Scientist: An arginine on a target loop meets both the framework and CDR3 of this nanobody. The target is a nucleotidyltransferase family protein from Micrococcales.

Its sequence is: MSQRAIAQVVGRSQPEVSRIIHFHGTSPHGRVLRERRAELIDYFEEYGVDNVRVFGSVATGQDKPTSDIDLLVTAHRPLGLLAQSRLQAEATQILGAPVDIVFDHAIRPDVRDRIVNEAVLL

The starting nanobody is: DVQLVESGGGLVQPGGSLRLSCAYSGSNFRIRSVDWYRQAPGKERELVAGIRWKPAEDADSTNYADSVKGRFTISRDSAKNTVYLQMNSLKPEDTAVYYCNADAFDGGKRYNYWGQGTQVTVSS

Here is the predicted structure of the unmutated complex.
């Protein structure tokens, strides 16, 4: 029987390497959004939600500490009101600021072009 | 950091039962899944059972190695920050050090954490 090194089973693995990041905002909420991007996207995927984009004051770098974080998303399956509430509450917890989630299929027609053109993919 | 502490191991006769605990702690973390692994002397570590948090479905997803199906049950108690492995109908082949492994976000970054292990010995 050949000698073999027993693999170390204790400790912490290296961080998972992030994919390309499109949003580079440097405002206070912008920095938090960048720092928690991977966790937020992972959580939204559990709900069948992707294409997570930021719009509003955070996308333009004009956010204040009291500003909401406005997210535009795509849902690939219907979400009930309870699921939508859970998603918004958890996003708020992850980001540490109030989050307003807008689904792209539900944008009011009169603001659609502005929001879609303003939105930046995370 | 997330820390994991296994407990509940010991010596038991064939056919007996044990319940292992994996207590996790830390600040600003979110658990995605916890797996139990085991390693017998001179053998490679092998997956025993896993549990994944499914918050959108308000449920958990579980999986088991074929060798333990029907005898072991993985579960969790979020109020106690603990994952359990109930081991029934234990066999000498189940003798090993059992480790828990957590896949978690810690401060927004994803890591894998390991505990130190707990010894299970099934012997007459």
């Amino acid at each position: 029987m050949s000698q073999r090194a027993i693999a170390q089973v204790v400790g912490r693995s290296q961080p998972e390497v992030s994919r390309i990041i499109h949003f580079h905002g440097t405002s206070p909420h912008g920095r938090v959004l960048r720092e928690r991007r991977a966790e937020l996207i992972d959580y939204f995927e559990e709900y069948g939600v992707d294409n997570v984009r930021v719009f509003g004051s955070v996308a333009t770098g004009q956010d204040k500490p009291t500003s909401d974080i406005d997210l535009l998303v795509t849902a690939h399956r219907p979400l009930g009101l309870l699921a939508q509430s859970r998603l918004q509450a958890e996003a708020t917890q992850i980001l540490g600021a109030p989050v307003d989630i807008v689904f792209d299929h539900a944008i009011r027609p009169d603001v659609r072009d502005r929001i879609v053109n303003e939105a930046v993919l995370l | 950091d997330v820390q994991l502490v296994e407990s509940g191991g010991g010596l038991v006769q064939p056919g007996g039962s044990l319940r292992l605990s994996c207590a996790y702690s830390g600040s600003n973390f979110r658990i995605r899944s916890v797996d139990w692994y085991r390693q017998a002397p001179g053998k490679e570590r092998e997956l025993v059972a896993g549990i994944r948090w499914k918050p959108a479905e308000d449920a958990d997803s579980t999986n088991y190695a074929d060798s333990v199906k029907g005898r072991f049950t993985i579960s969790r108690d979020s109020a106690k920050n603990t994952v359990y492995l109930q081991m029934n109908s234990l066999k000498p082949e189940d003798t090993a050090v059992y480790y828990c492994n957590a896949d978690a976000f810690d401060g927004g970054k994803r890591y894998n954490y390991w505990g130190q292990g707990t010894q299970v010995t099934v012997s007459s």

Colleague: That arginine is R12. Nearby, a target helix presents acidic E39, D42 and E46 to the binder's loops. Numbering is sequential along each chain, not by antibody convention. Every structure and binding effect here comes from computation, not experiment.

Scientist: Take the binder edits K54->R + N112->H. In CDR2, K54 forms a salt bridge with target E46; in CDR3, N112 makes a backbone hydrogen bond with target S13. What happens to binding?

Colleague: It likely goes up, making this variant the current lead. R54 keeps the bridge, while H112 only grazes target A7 and G11. Arginine may suit the carboxylate better, but neither edit is tested alone.

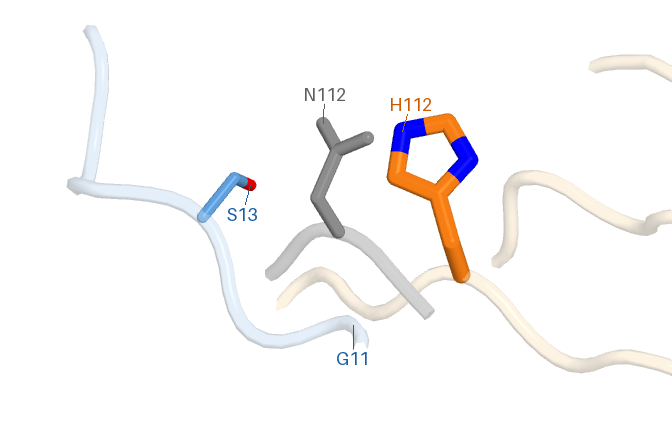
Binder edit N112->H near target G11 and S13, with the old side chain gray, the new one orange and target residues blue. Only one of the repeated predictions is pictured each time, with dashes for its possible hydrogen bonds; the text follows the consensus of the predictions, so the two can differ.

Scientist: In CDR3, D106 has no stable contact and G107 brushes target E35 and R36. Would D106->G + G107->K leave binding unaffected?

Colleague: No, predicted binding drops sharply, and no reliable pose emerges. Lysine may crowd the helix, or moving the glycine may reshape the loop.

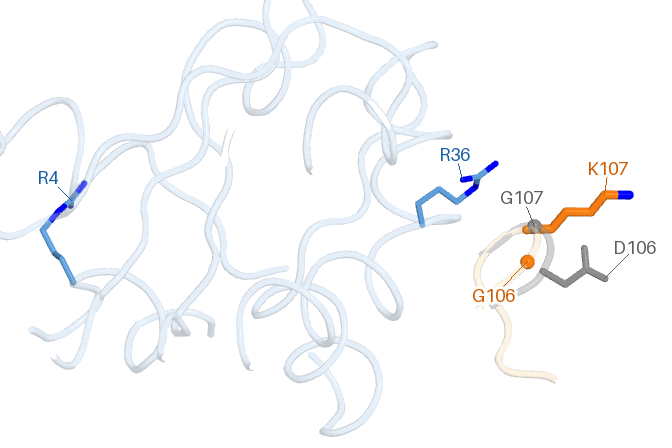
D106->G + G107->K, with target R4 and R36.

Scientist: CDR3's F105 rests against target A38, E39 and D42, while D106 has no regular partner. Can F105->H + D106->S be regarded as beneficial?

Colleague: No, it is predicted to be very detrimental, leaving the placement uncertain. A smaller, more polar ring may cover that helix less well.

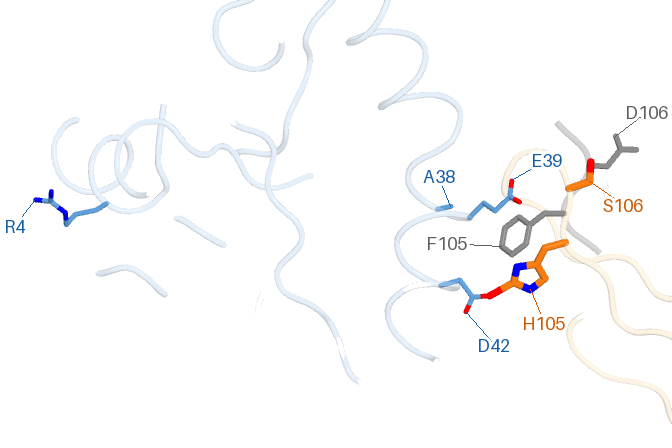
F105->H + D106->S, with target A38, E39 and D42.

Scientist: CDR2's A56 lies against target Y47, and CDR3's G108 skims target E35, R36, A38 and E39. Up, down or flat for A56->S + G108->H?

Colleague: Far down in the prediction, with no dependable pose. Histidine may not fit so close to the helix, and serine may suit the tyrosine less well.

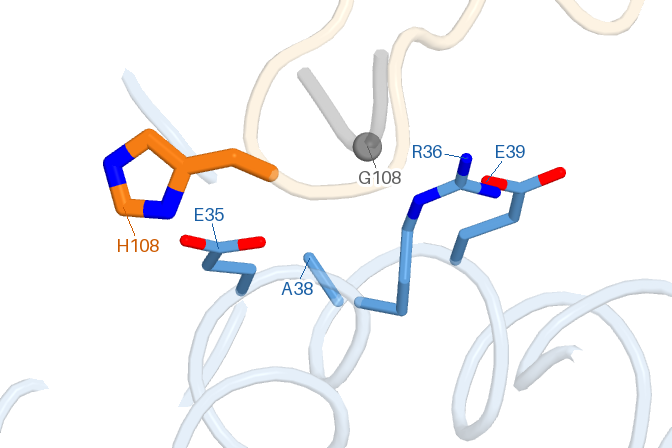
G108->H overlaid near target E35, R36, A38 and E39.

Scientist: CDR1's N28 hydrogen-bonds to target R36, and CDR3's Y113 has no steady contact in the current lead. What happens with N28->D + Y113->V?

Colleague: Binding likely goes up, and this becomes the current lead. D28 forms a salt bridge with R36, and V113 packs against target R12. Binder A56 gains a backbone hydrogen bond to target R86, though binder R110 loses its bridge to target E16. Both charge pairing and better packing could contribute.

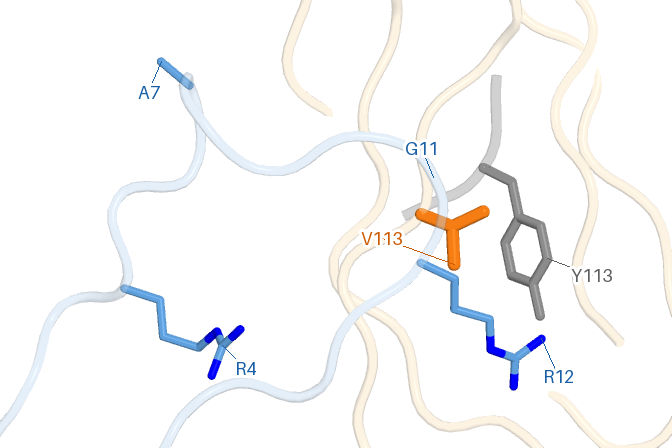
Y113->V, with target A7, G11 and R12.

Scientist: A56 now touches target Y47 and R86, and G107 grazes target R36. Is it true that A56->M + G107->Y leaves binding unaffected?

Colleague: No, modelled binding falls steeply, and the pose is unresolved. Both edits add bulk where space may be tight.

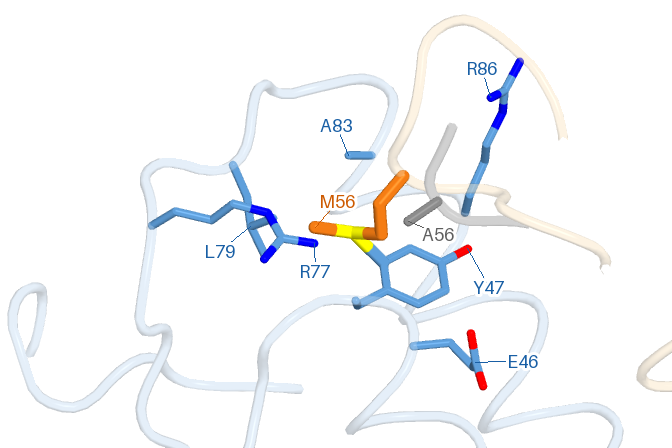
A56->M, with target E46, Y47 and R86.

Scientist: CDR3's Y111 lies along target R12, S13 and Q14. In the current lead, H112 bonds backbone to backbone with S13 and touches target P15. Is Y111->V + H112->N beneficial?

Colleague: No, it is predicted to be inconsequential, so the current lead stays. The pose shifts and neither new residue holds a contact. Binder R30 trades target E90 and I94 for a salt bridge to D42 and a hydrogen bond to E39's backbone, which may compensate.

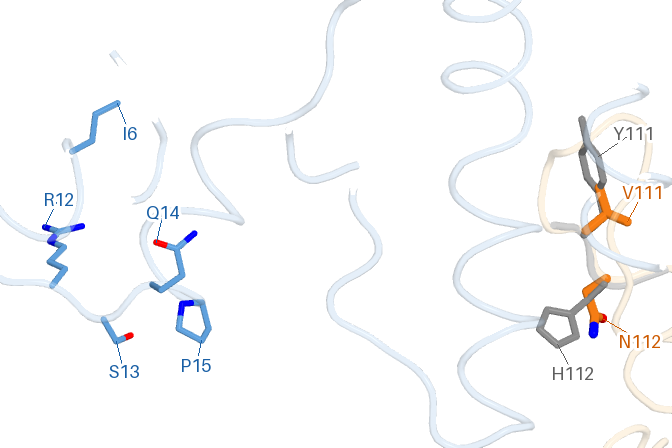
Y111->V + H112->N, with target R12, S13, Q14 and P15.

Scientist: CDR2's P55 sits against target Y43 and E46, and Y111 along the R12 loop. Up, down or flat for P55->L + Y111->R?

Colleague: Down, by prediction. The pose shifts, L55 keeps only Y43, R111 finds no lasting partner, and A56 loses its bond to target R86. Proline's rigidity may help position CDR2.

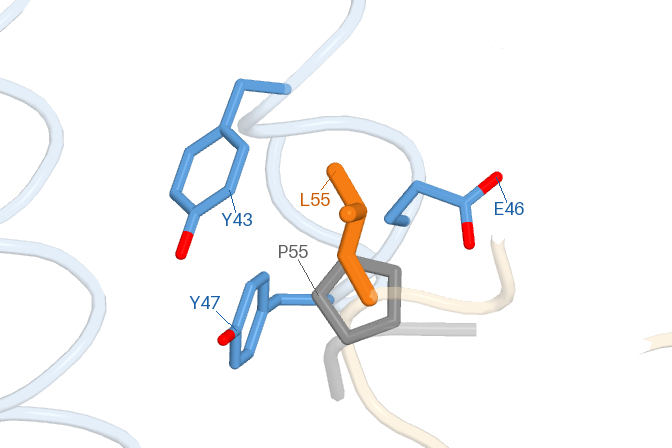
P55->L, with target Y43, E46 and Y47.

Scientist: CDR3's K109 just reaches target Q14, which Y111 also touches. What happens with K109->P + Y111->G?

Colleague: Binding likely goes far down, with no trustworthy pose. Proline restricts the backbone and glycine loosens it, so CDR3 may change shape.

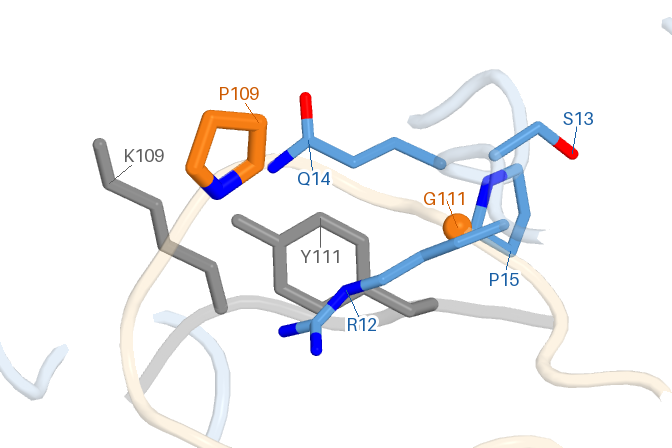
K109->P + Y111->G overlaid near target R12 to P15.

Scientist: F105 covers target A38, E39 and D42, while H112 meets target S13 and P15. Would F105->N + H112->I leave binding unaffected?

Colleague: No, a large drop is expected, and the binder has no clear placement. Both variants replacing F105 fare badly, suggesting its ring matters, though each carries another edit.

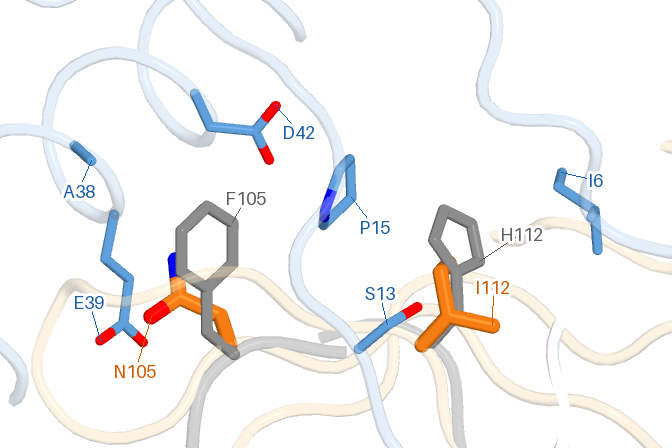
F105->N + H112->I overlaid near target S13, P15, A38, E39 and D42.

Scientist: CDR1's R30 bridges target E39 and E90 and packs against E90 and I94. Y111 lines the R12 loop. Can R30->M + Y111->F count as beneficial?

Colleague: No, it is computed to be strongly detrimental, without a convincing pose. Methionine cannot make those salt bridges, a likelier cause than losing tyrosine's hydroxyl.

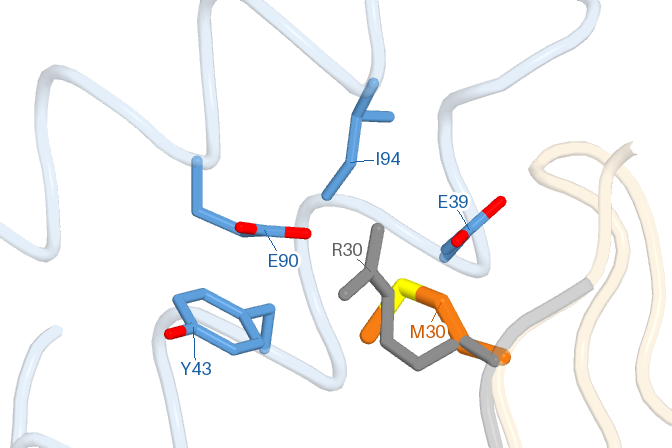
R30->M overlaid near target E39, E90 and I94.

Scientist: CDR2's E57 sits near the like-charged target E46, and D106 now packs and forms a salt bridge with target R12. Up, down or flat for E57->T + D106->E?

Colleague: Far down, as modelled. In a shifted pose, T57 grazes target R86 and E106 has no stable contact. Binder R32 gains a bridge to E46 but stops packing on target D42, and binder D58 pairs with R86. Glutamate's extra length may spoil the R12 pairing, outweighing any relief of repulsion.

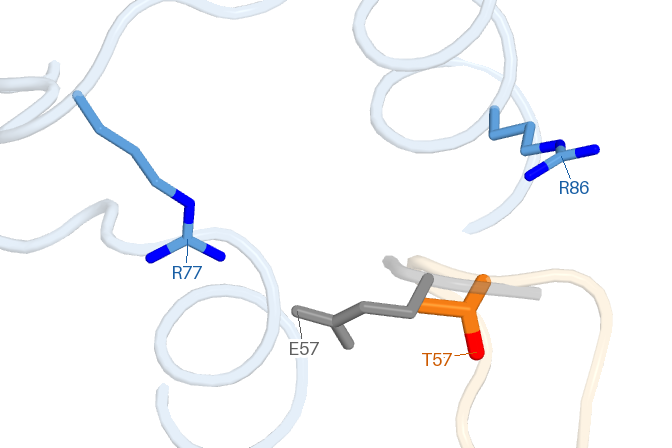
E57->T, with target R77 and R86.

Scientist: CDR1's R32 packs and forms a salt bridge with target D42, and Y111 lies along the R12 loop. What happens with R32->H + Y111->Q?

Colleague: Binding likely falls a long way. The pose moves, H32 hardly reaches D42, Q111 holds no contact, and A56's bond to target R86 disappears. Shorter, mostly neutral histidine is probably a poor partner for aspartate.

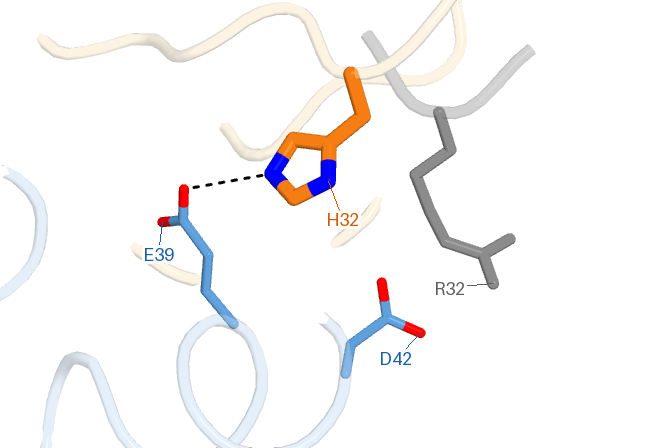
R32->H, with target E39 and D42.

Scientist: A56 meets target Y47 and R86, and K109 brushes target Q14. Would A56->Y + K109->Y leave binding unaffected?

Colleague: No, predicted binding drops greatly, and the binder docks differently. Y56 contacts target F55, D70, V102, I115 and the backbone of R108, while Y109 has no steady partner. Tyrosine may be too big for the original site.

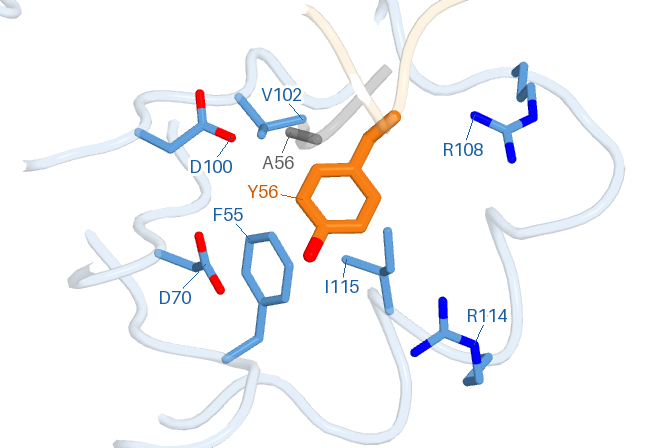
A56->Y, with target F55, D70, V102, R108 and I115.

Scientist: CDR2's R52 forms a salt bridge with target E46, while CDR3's N101 has no regular contact. Is R52->K + N101->I beneficial?

Colleague: No, it is expected to be highly detrimental, with no settled pose. Lysine keeps the charge, so arginine's geometry may matter, or N101 may support the loop. The contacts cannot say which.

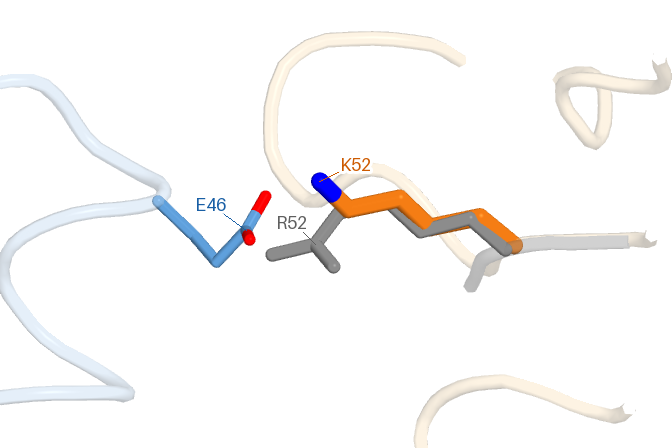
R52->K overlaid near target E46.

Scientist: R32 pairs with target D42, and N101 has no steady partner. Up, down or flat for R32->H + N101->R?

Colleague: Far down in the prediction, and the pose is uncertain. This again fits a need for R32's bridge, though both N101 replacements also accompany large losses.

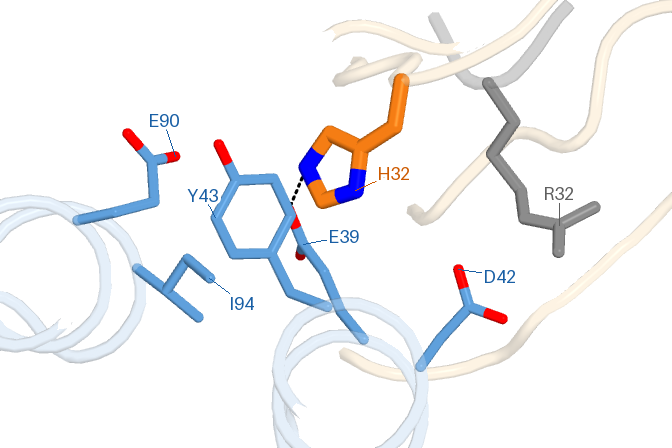
R32->H, with target E39, D42 and Y43.

Scientist: Which design comes out best?

Colleague: The one carrying K54->R + N112->H + N28->D + Y113->V. It is predicted to bind far better than the start, with moderate confidence in its interface.

Its sequence is: DVQLVESGGGLVQPGGSLRLSCAYSGSDFRIRSVDWYRQAPGKERELVAGIRWRPAEDADSTNYADSVKGRFTISRDSAKNTVYLQMNSLKPEDTAVYYCNADAFDGGKRYHVWGQGTQVTVSS

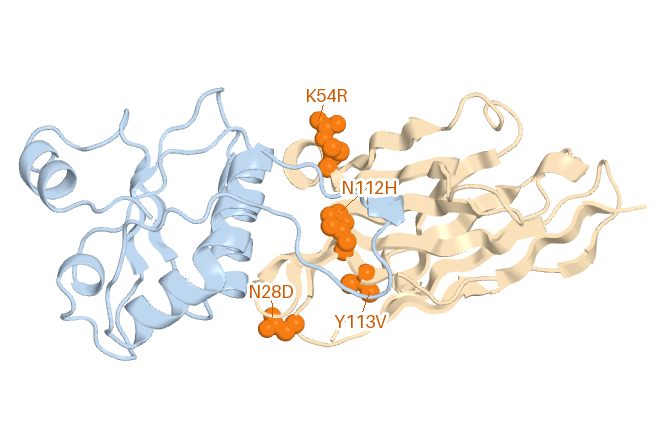
The final complex, target pale blue and binder pale orange, with side chains that differ from the start as orange spheres.

Scientist: So what does this target want from a binder?

Colleague: The predictions favor binder arginines at 30, 32 and 52, facing target E39 and E90, D42, and E46 respectively. They favor aspartates at 28 and 106 for target R36 and R12, phenylalanine at 105 against the helix, and compact P55 and A56 by target Y43 and Y47. Binder D1, Y111 and V113 also gather around R12, while H112 and W114 bond to that loop's backbone, though 111 and 112 tolerate one joint replacement.

They disfavor removing those arginines, making 105 polar, or adding bulk at 56, 107 and 108. Since every variant pairs two edits, each single-position preference remains an inference.